# An antibody Fv against an OsmC-like protein

The target is an OsmC-like protein from Agaricomycetes: MTLENHKYTAHATARGQGRNGEVKSNDDEGLTLRLAMPQSLGGEGDGQNPEKLFAMGYAACLLSAIQMVSNQFGKTSEAKNAVVHTQVHLGKPKDADGFALEVEIQVEGVDQELIDAGHKACPYSRALAHGAVVKVTKKD

The starting Fv, numbered sequentially along each chain: VH: QVQLVQSGAEVKKPGSSVKVSCKASGGTLSPYHVSWVRQAPGQGLEWMGGILVLFDLPNYAQKFQGRVTITADESTSTAYMELSSLRSEDTAVYYCARGILDGLFVIAFDIWGQGTMVTVSS VL: DIQMTQSPSTLSASVGDRVTITCRASQSIDDDLAWYQQKPGKAPKLLIYKASSLQSGVPSRFSGSGSGTEFTLTISSLQPDDFATYYCQQNYNTPYTFGGGTKVEIK

In silico complex, binder last:
Amino acid sequence: MTLENHKYTAHATARGQGRNGEVKSNDDEGLTLRLAMPQSLGGEGDGQNPEKLFAMGYAACLLSAIQMVSNQFGKTSEAKNAVVHTQVHLGKPKDADGFALEVEIQVEGVDQELIDAGHKACPYSRALAHGAVVKVTKKD
Amino acid sequence: QVQLVQSGAEVKKPGSSVKVSCKASGGTLSPYHVSWVRQAPGQGLEWMGGILVLFDLPNYAQKFQGRVTITADESTSTAYMELSSLRSEDTAVYYCARGILDGLFVIAFDIWGQGTMVTVSS
Amino acid sequence: DIQMTQSPSTLSASVGDRVTITCRASQSIDDDLAWYQQKPGKAPKLLIYKASSLQSGVPSRFSGSGSGTEFTLTISSLQPDDFATYYCQQNYNTPYTFGGGTKVEIK
């Protein structure tokens, strides 16, 4: 999907490797997170990782989408108490080298009709289903 | 001081449509919900629907679904309500109202337009 | 849809009286209730939100209480400016709905 304009832009940088790797939000309230491989992949598991960050972002985004669309369905009372659970799986794809992601999501407190509407409206869901514009260039 | 200024009174025939405007002066609409509420002569208040302005996301009471269209133009700080297939029962004063949000949910209508009288008669 | 039932529909009172208006919801709405004042030919004016929070600029003689299904608006000492119609409104679930109104008249 191509945007008409940018309503909001978040900035982040990542640097370093191993125990000293970090990801940093470069805006407003600034967030710095230390990165570590999870124990299940042989790391120390005492830091954050890209899959956790993606799962958290998706959960927050989908919750907001469900709440926004609940007005039209007459379900704002239910949506106020909704809880979104995301699971981001990292694994080897059947047909390619390297790793890929799969996502499972469960939502408490609202019915499937509202979940489906929220999923259709969610920017993360749209990016996964239809793609987003991504430009990757060298920074001088 | 923020004010909501609505378009003028209208007299309409049954079967026609009406479009009422609601312009914010002294402020912006984008962080708010804008609702439309009507009041028939001598009657109470009836919520018709509204719009989450920032997200361009309208919502309608089921009674009006299919006959009402609510829009907003952030560049002019103006919201609109269009009601089609008018009947004599649609004769009312139509108010726009600014909804204060807690998160994404309306908690009150703190600023109201002056009202627009729409009369539907043969 | 959540029905809001106001009582009384009309109330006669004198300046200085304590006035109480009741609003009942057809189901629990937690504290998601607002009160409005409307004078003839004028738009409604917000008095109370979240059942008990006083809107800025509203005189302290107005207060709200209640949660769940039963709510009250109280005017501790009625003033000449307070003769009007009062509406409760739930914002717990869409469609938002108003009570039928309570007209406060001079005795």

All structures and effects described here are computed predictions, and none has been confirmed by experiment.

## The CDR-L3 and CDR-H3 contacts

The first variant carries light Thr94→Gln. In the starting design, the initial baseline, this CDR-L3 threonine hydrogen-bonds to the backbone of target Asn71, while its own backbone bonds to target Thr76. The predicted verdict is greatly reduced binding. No reliable bound arrangement emerges, so the cause is uncertain, but glutamine may be too long for such a close approach.

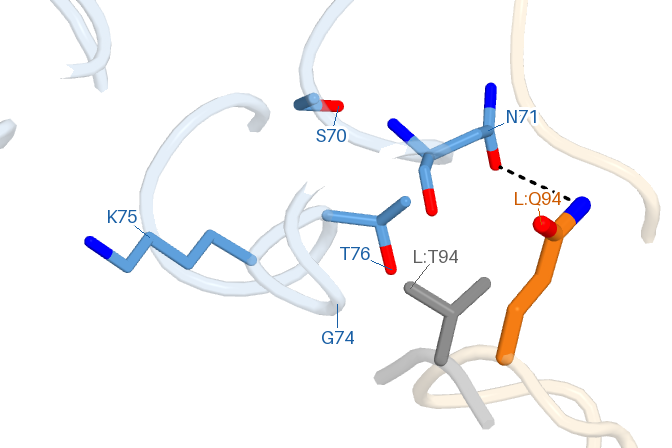
Light Thr94→Gln beside target Asn71 and Thr76, with the old side chain gray, the new one orange and target residues blue. Each close-up shows one of several predicted models, with close polar atoms joined by dashes; some don't hold up in repeat predictions, and the text doesn't count them.

Heavy Pro58→His and Phe105→Arg come together. The CDR-H2 proline grazes target Gln72, whereas the CDR-H3 phenylalanine rests against target Gln67, Thr76, Ala79 and Lys80. This variant is modelled as a weaker binder than the baseline, and its placement is uncertain. Replacing a nonpolar ring with a positive charge near target Lys80 is a plausible cost, though either swap could be responsible.

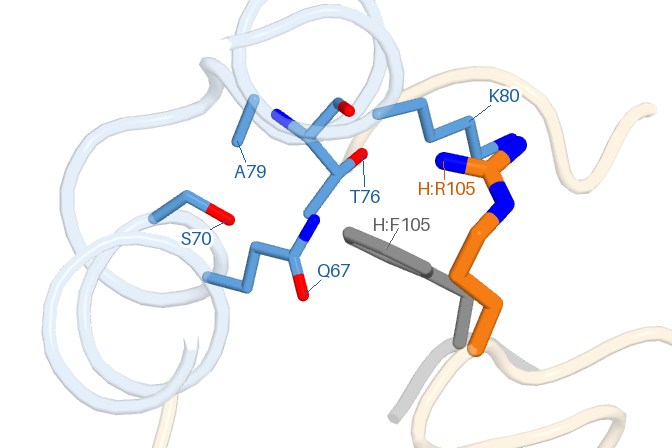
Heavy Phe105→Arg, laid onto the baseline pose, near target Gln67, Thr76, Ala79 and Lys80.

The next variant combines heavy Val53→Ile, heavy Pro58→Thr and light Asn93→Ser. The valine has no steady contact and the proline only a glancing one. The asparagine hydrogen-bonds to the backbone of target Gly74, Thr76 and Ser77, and to the latter two side chains. The predicted complex appears far less stable than the baseline. It has no dependable geometry; serine may be too short to span the asparagine's network, but its effect is not isolated.

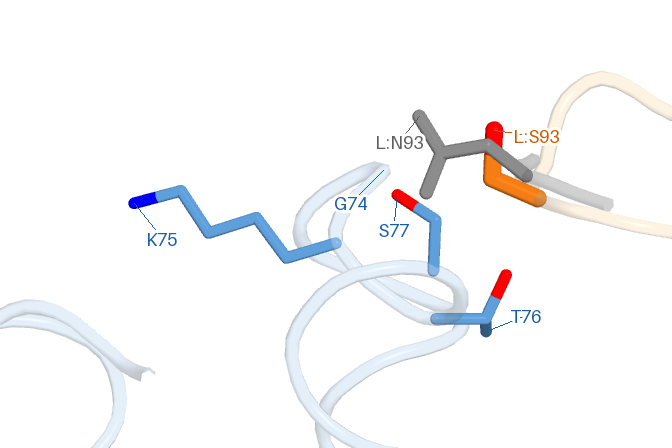
Light Asn93→Ser, laid onto the baseline pose, beside target Gly74 through Ser77.

Heavy Leu104→Met is paired with light Asn93→Gln. The CDR-H3 leucine lies against target Ser64 and Met68, and the asparagine holds the network just described. The pair is expected to leave binding about as it is, and is not kept. Heavy Met104 adds contact with target Gln67 and a backbone hydrogen bond to target Asn71, while light Gln93 retains only a bond to target Ser77. A gain in one loop may offset a loss in the other.

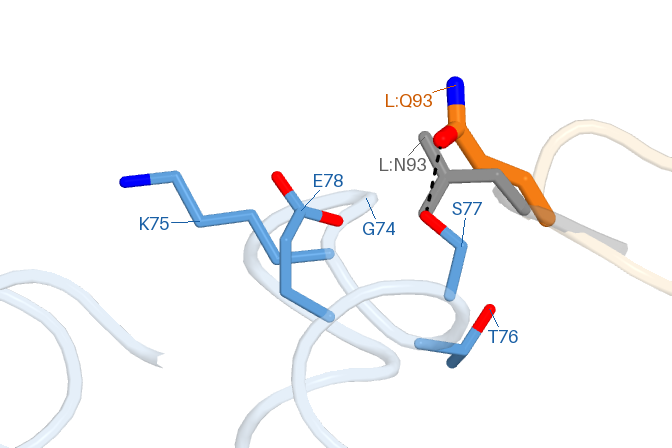
Light Asn93→Gln beside target Gly74 through Glu78.

Light Thr94→Ser removes a methyl group from the residue that bonds to target Asn71 and Thr76. The computed effect is unfavorable for binding. Serine only brushes the target, and neighboring light Asn93 loses a hydrogen bond to target Ser77, although light Tyr96 gains one to target Asn71. Threonine's branch probably helps orient both its hydroxyl and the surrounding loop.

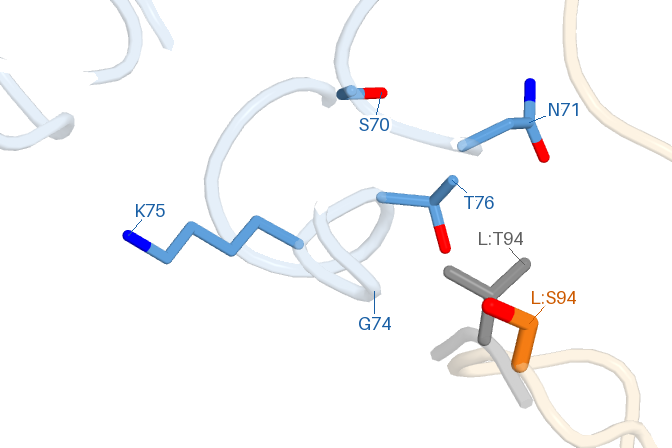
Light Thr94→Ser near target Asn71, Gly74 and Thr76.

## The packing around target Gln67 and Met68

Heavy Phe55→Thr replaces a CDR-H2 ring that leans on target Met68. The swap is predicted to be strongly destabilizing, and no trustworthy pose results. Methionine's flexible, sulfur-containing side chain pairs well with aromatic faces, and a small polar threonine probably cannot provide the same cover.

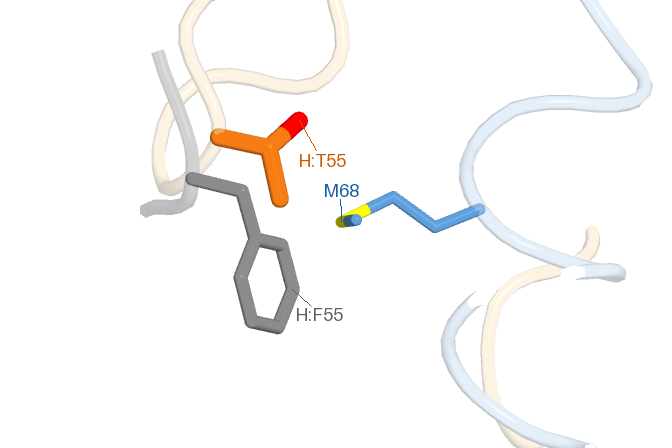
Heavy Phe55→Thr beside target Met68.

Heavy Phe105→Tyr adds a hydroxyl to the ring seated among target Gln67, Thr76, Ala79 and Lys80. The computed verdict is sharply reduced binding. With no well-defined complex to inspect, one can only infer that the site lacks room or a hydrogen-bonding partner for the added group.

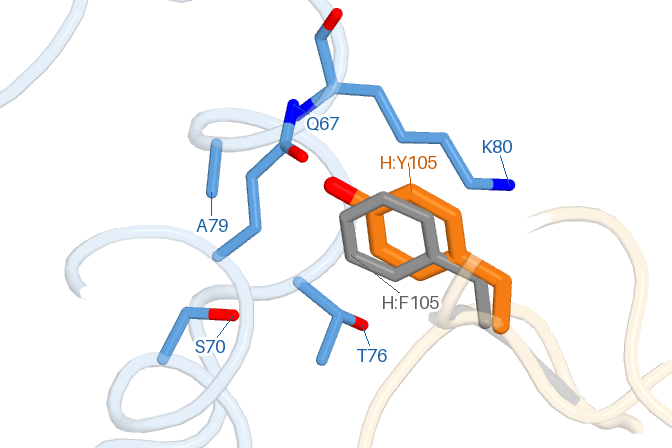
Heavy Phe105→Tyr among target Gln67, Thr76, Ala79 and Lys80.

Heavy Leu104→Trp and Val106→Ile flank that ring. The leucine touches target Ser64 and Met68, and the valine has no persistent partner. The variant is modelled as neither clearly stronger nor weaker, so the baseline stands. Tryptophan hydrogen-bonds to target Ser64, reaches target Gln67 and bonds through its backbone to target Asn71. Heavy Leu54 and Leu57 also gain contacts, but heavy Leu52 leaves target Met68, suggesting that the large ring's gains come at a price.

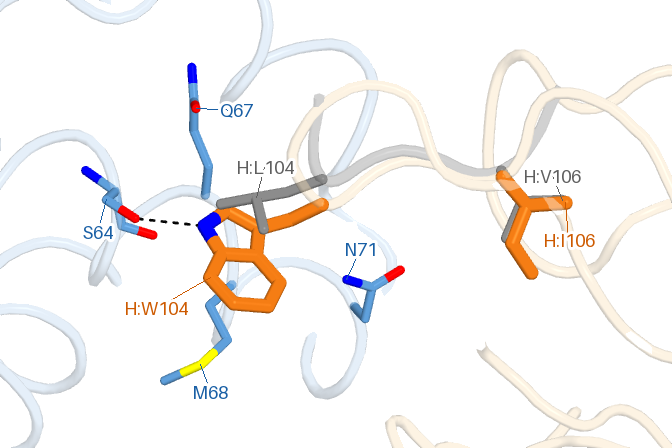
Heavy Leu104→Trp and Val106→Ile with target Ser64, Gln67, Met68 and Asn71.

Another variant joins heavy Leu54→Ile, heavy Phe105→Ile and light Asn93→Phe. The leucine skims target Lys7, the phenylalanine sits between target Gln67 and Lys80, and the asparagine bonds to target Gly74, Thr76 and Ser77. Carrying these swaps, the modelled complex appears much less stable, and its contacts cannot be assigned with confidence. Losing the flat ring in one loop and the polar amide in the other could both matter.

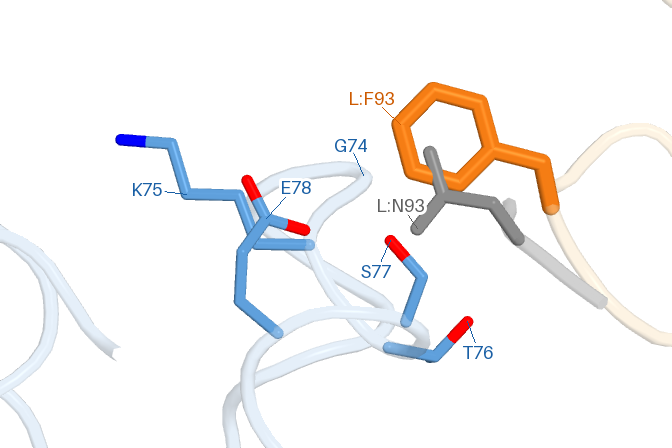
Light Asn93→Phe beside target Gly74 through Glu78.

## The surface around target Asn71 and Gln72

Heavy Asn59→His alters a CDR-H2 residue lying against target Asn71 and Gln72. The swap is expected to improve binding, and the variant becomes the baseline. Histidine touches the same residues, so a change of partners does not explain the gain. Its ring may offer a broader surface to their amides while remaining polar.

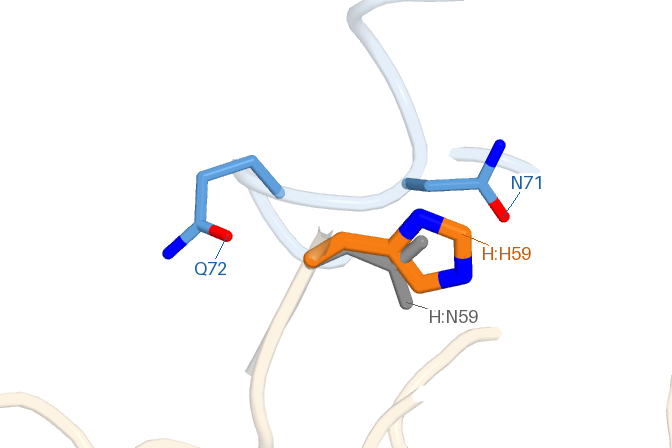
Heavy Asn59→His against target Asn71 and Gln72.

On this baseline, heavy Phe105→Ser accompanies light Thr94→Ser. The ring contacts target Gln67, Thr76, Ala79 and Lys80, and the threonine engages target Asn71 and Thr76. The predicted effect on binding is highly unfavorable. Heavy Ser105 merely grazes target Lys80, and light Ser94 keeps only the bond to the target Asn71 backbone. Contacts shift elsewhere too, with heavy Leu52 leaving target Met68. Vacating the ring's site probably compounds the cost predicted for light Ser94 alone.

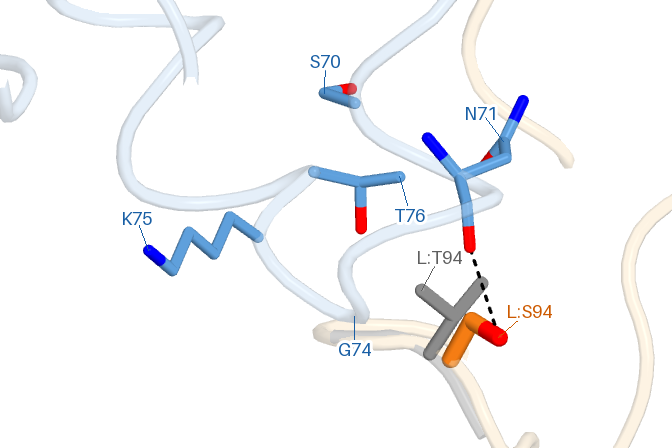
Light Thr94→Ser with target Asn71, Gly74 and Thr76.

Heavy Phe55→Tyr and Leu104→Met change two residues that share target Met68, the leucine also touching target Ser64. The pair is computed to be stabilizing and joins heavy His59 in the baseline. Tyrosine preserves the aromatic contact, while methionine again adds target Gln67 and a backbone bond to target Asn71. Around target Gln72, heavy Leu57 and Pro58 gain contacts as heavy Tyr60 and Gln65 lose theirs. Methionine's flexible reach may suit this helix, but neither swap can be credited alone.

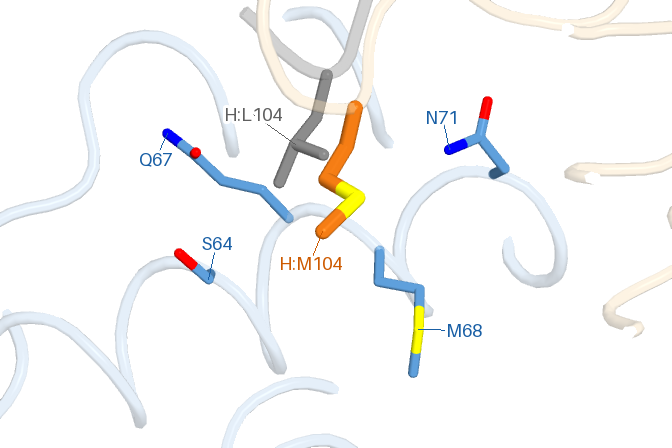
Heavy Leu104→Met against target Ser64, Gln67, Met68 and Asn71.

Heavy His33→Asn, heavy Leu57→Tyr and light Asn91→Tyr follow. The CDR-H1 histidine has no steady contact, the leucine touches target Met68 and Gln72, and the asparagine's backbone bonds to target Lys80. The predicted verdict is improved binding, and all three are carried forward. Heavy Tyr57 extends its contacts to target Val69, and heavy Tyr60 and Gln65 regain their bonds to target Gln72. Heavy Asn33 still lacks a partner, light Tyr91 only skims target Lys80, and light Tyr92 loses backbone bonds to target Thr76 and Ser77. Wider coverage of the helix may outweigh those losses, though the swaps are not tested separately.

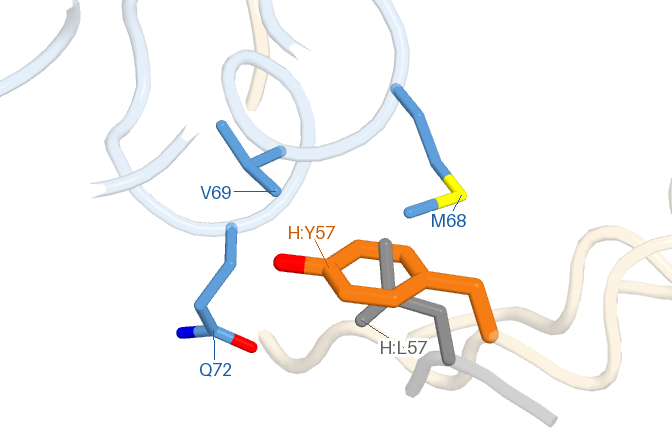
Heavy Leu57→Tyr over target Met68, Val69 and Gln72.

Heavy His59→Asn is combined with heavy Met104→Trp. The histidine rests on target Asn71 and Gln72, and the methionine lies along target Ser64, Gln67 and Met68. The pair is expected to weaken binding greatly and is not kept. Both new residues retain these partners, and tryptophan adds a bond to the target Ser64 backbone, but heavy Leu52 again leaves target Met68. Undoing the favorable histidine swap probably contributes, perhaps with crowding by tryptophan, yet the contacts do not explain so large a drop.

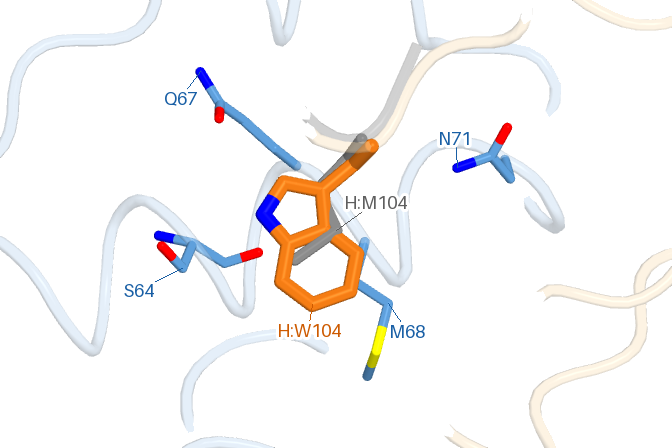
Heavy Met104→Trp against target Ser64, Gln67, Met68 and Asn71.

## The interface as a whole

The best design carries heavy His33→Asn, Phe55→Tyr, Leu57→Tyr, Asn59→His and Leu104→Met, with light Asn91→Tyr. It is predicted to bind far better than the start, through a confidently modelled interface.

Its sequence: VH: QVQLVQSGAEVKKPGSSVKVSCKASGGTLSPYNVSWVRQAPGQGLEWMGGILVLYDYPHYAQKFQGRVTITADESTSTAYMELSSLRSEDTAVYYCARGILDGMFVIAFDIWGQGTMVTVSS VL: DIQMTQSPSTLSASVGDRVTITCRASQSIDDDLAWYQQKPGKAPKLLIYKASSLQSGVPSRFSGSGSGTEFTLTISSLQPDDFATYYCQQYYNTPYTFGGGTKVEIK

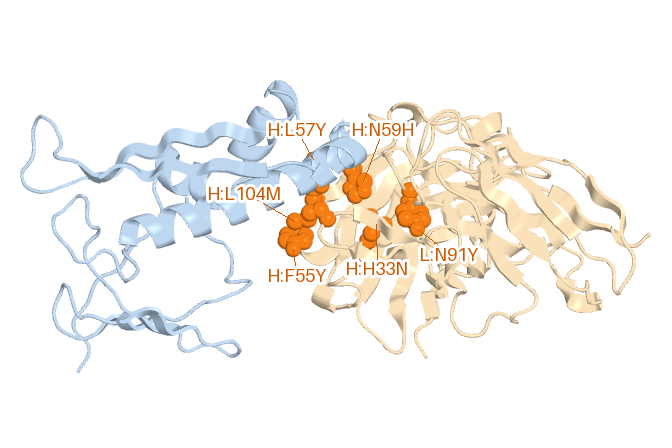
The whole final complex, with the target pale blue, the binder pale orange and side chains that differ from the start as orange spheres.

The predictions favor broad coverage of the target helix from Ser64 to Gln72. Heavy Leu52 and aromatic rings at heavy 55 and 57 gather around target Met68, while flexible heavy Met104 lies alongside. Histidine at heavy 59, facing target Asn71 and Gln72, is the only gain traced to a single swap. Salt bridges from heavy Glu74 to target Lys7 and from light Asp32 to target Lys80 persist, though their importance is untested.

The predictions also favor keeping phenylalanine at heavy 105, where even tyrosine fares badly, and the compact hydrogen-bonding pair of light Asn93 and Thr94. They argue against a small polar residue at heavy 55 and against lengthening or trimming light Thr94, and neither variant with tryptophan at heavy 104 offers a predicted advantage.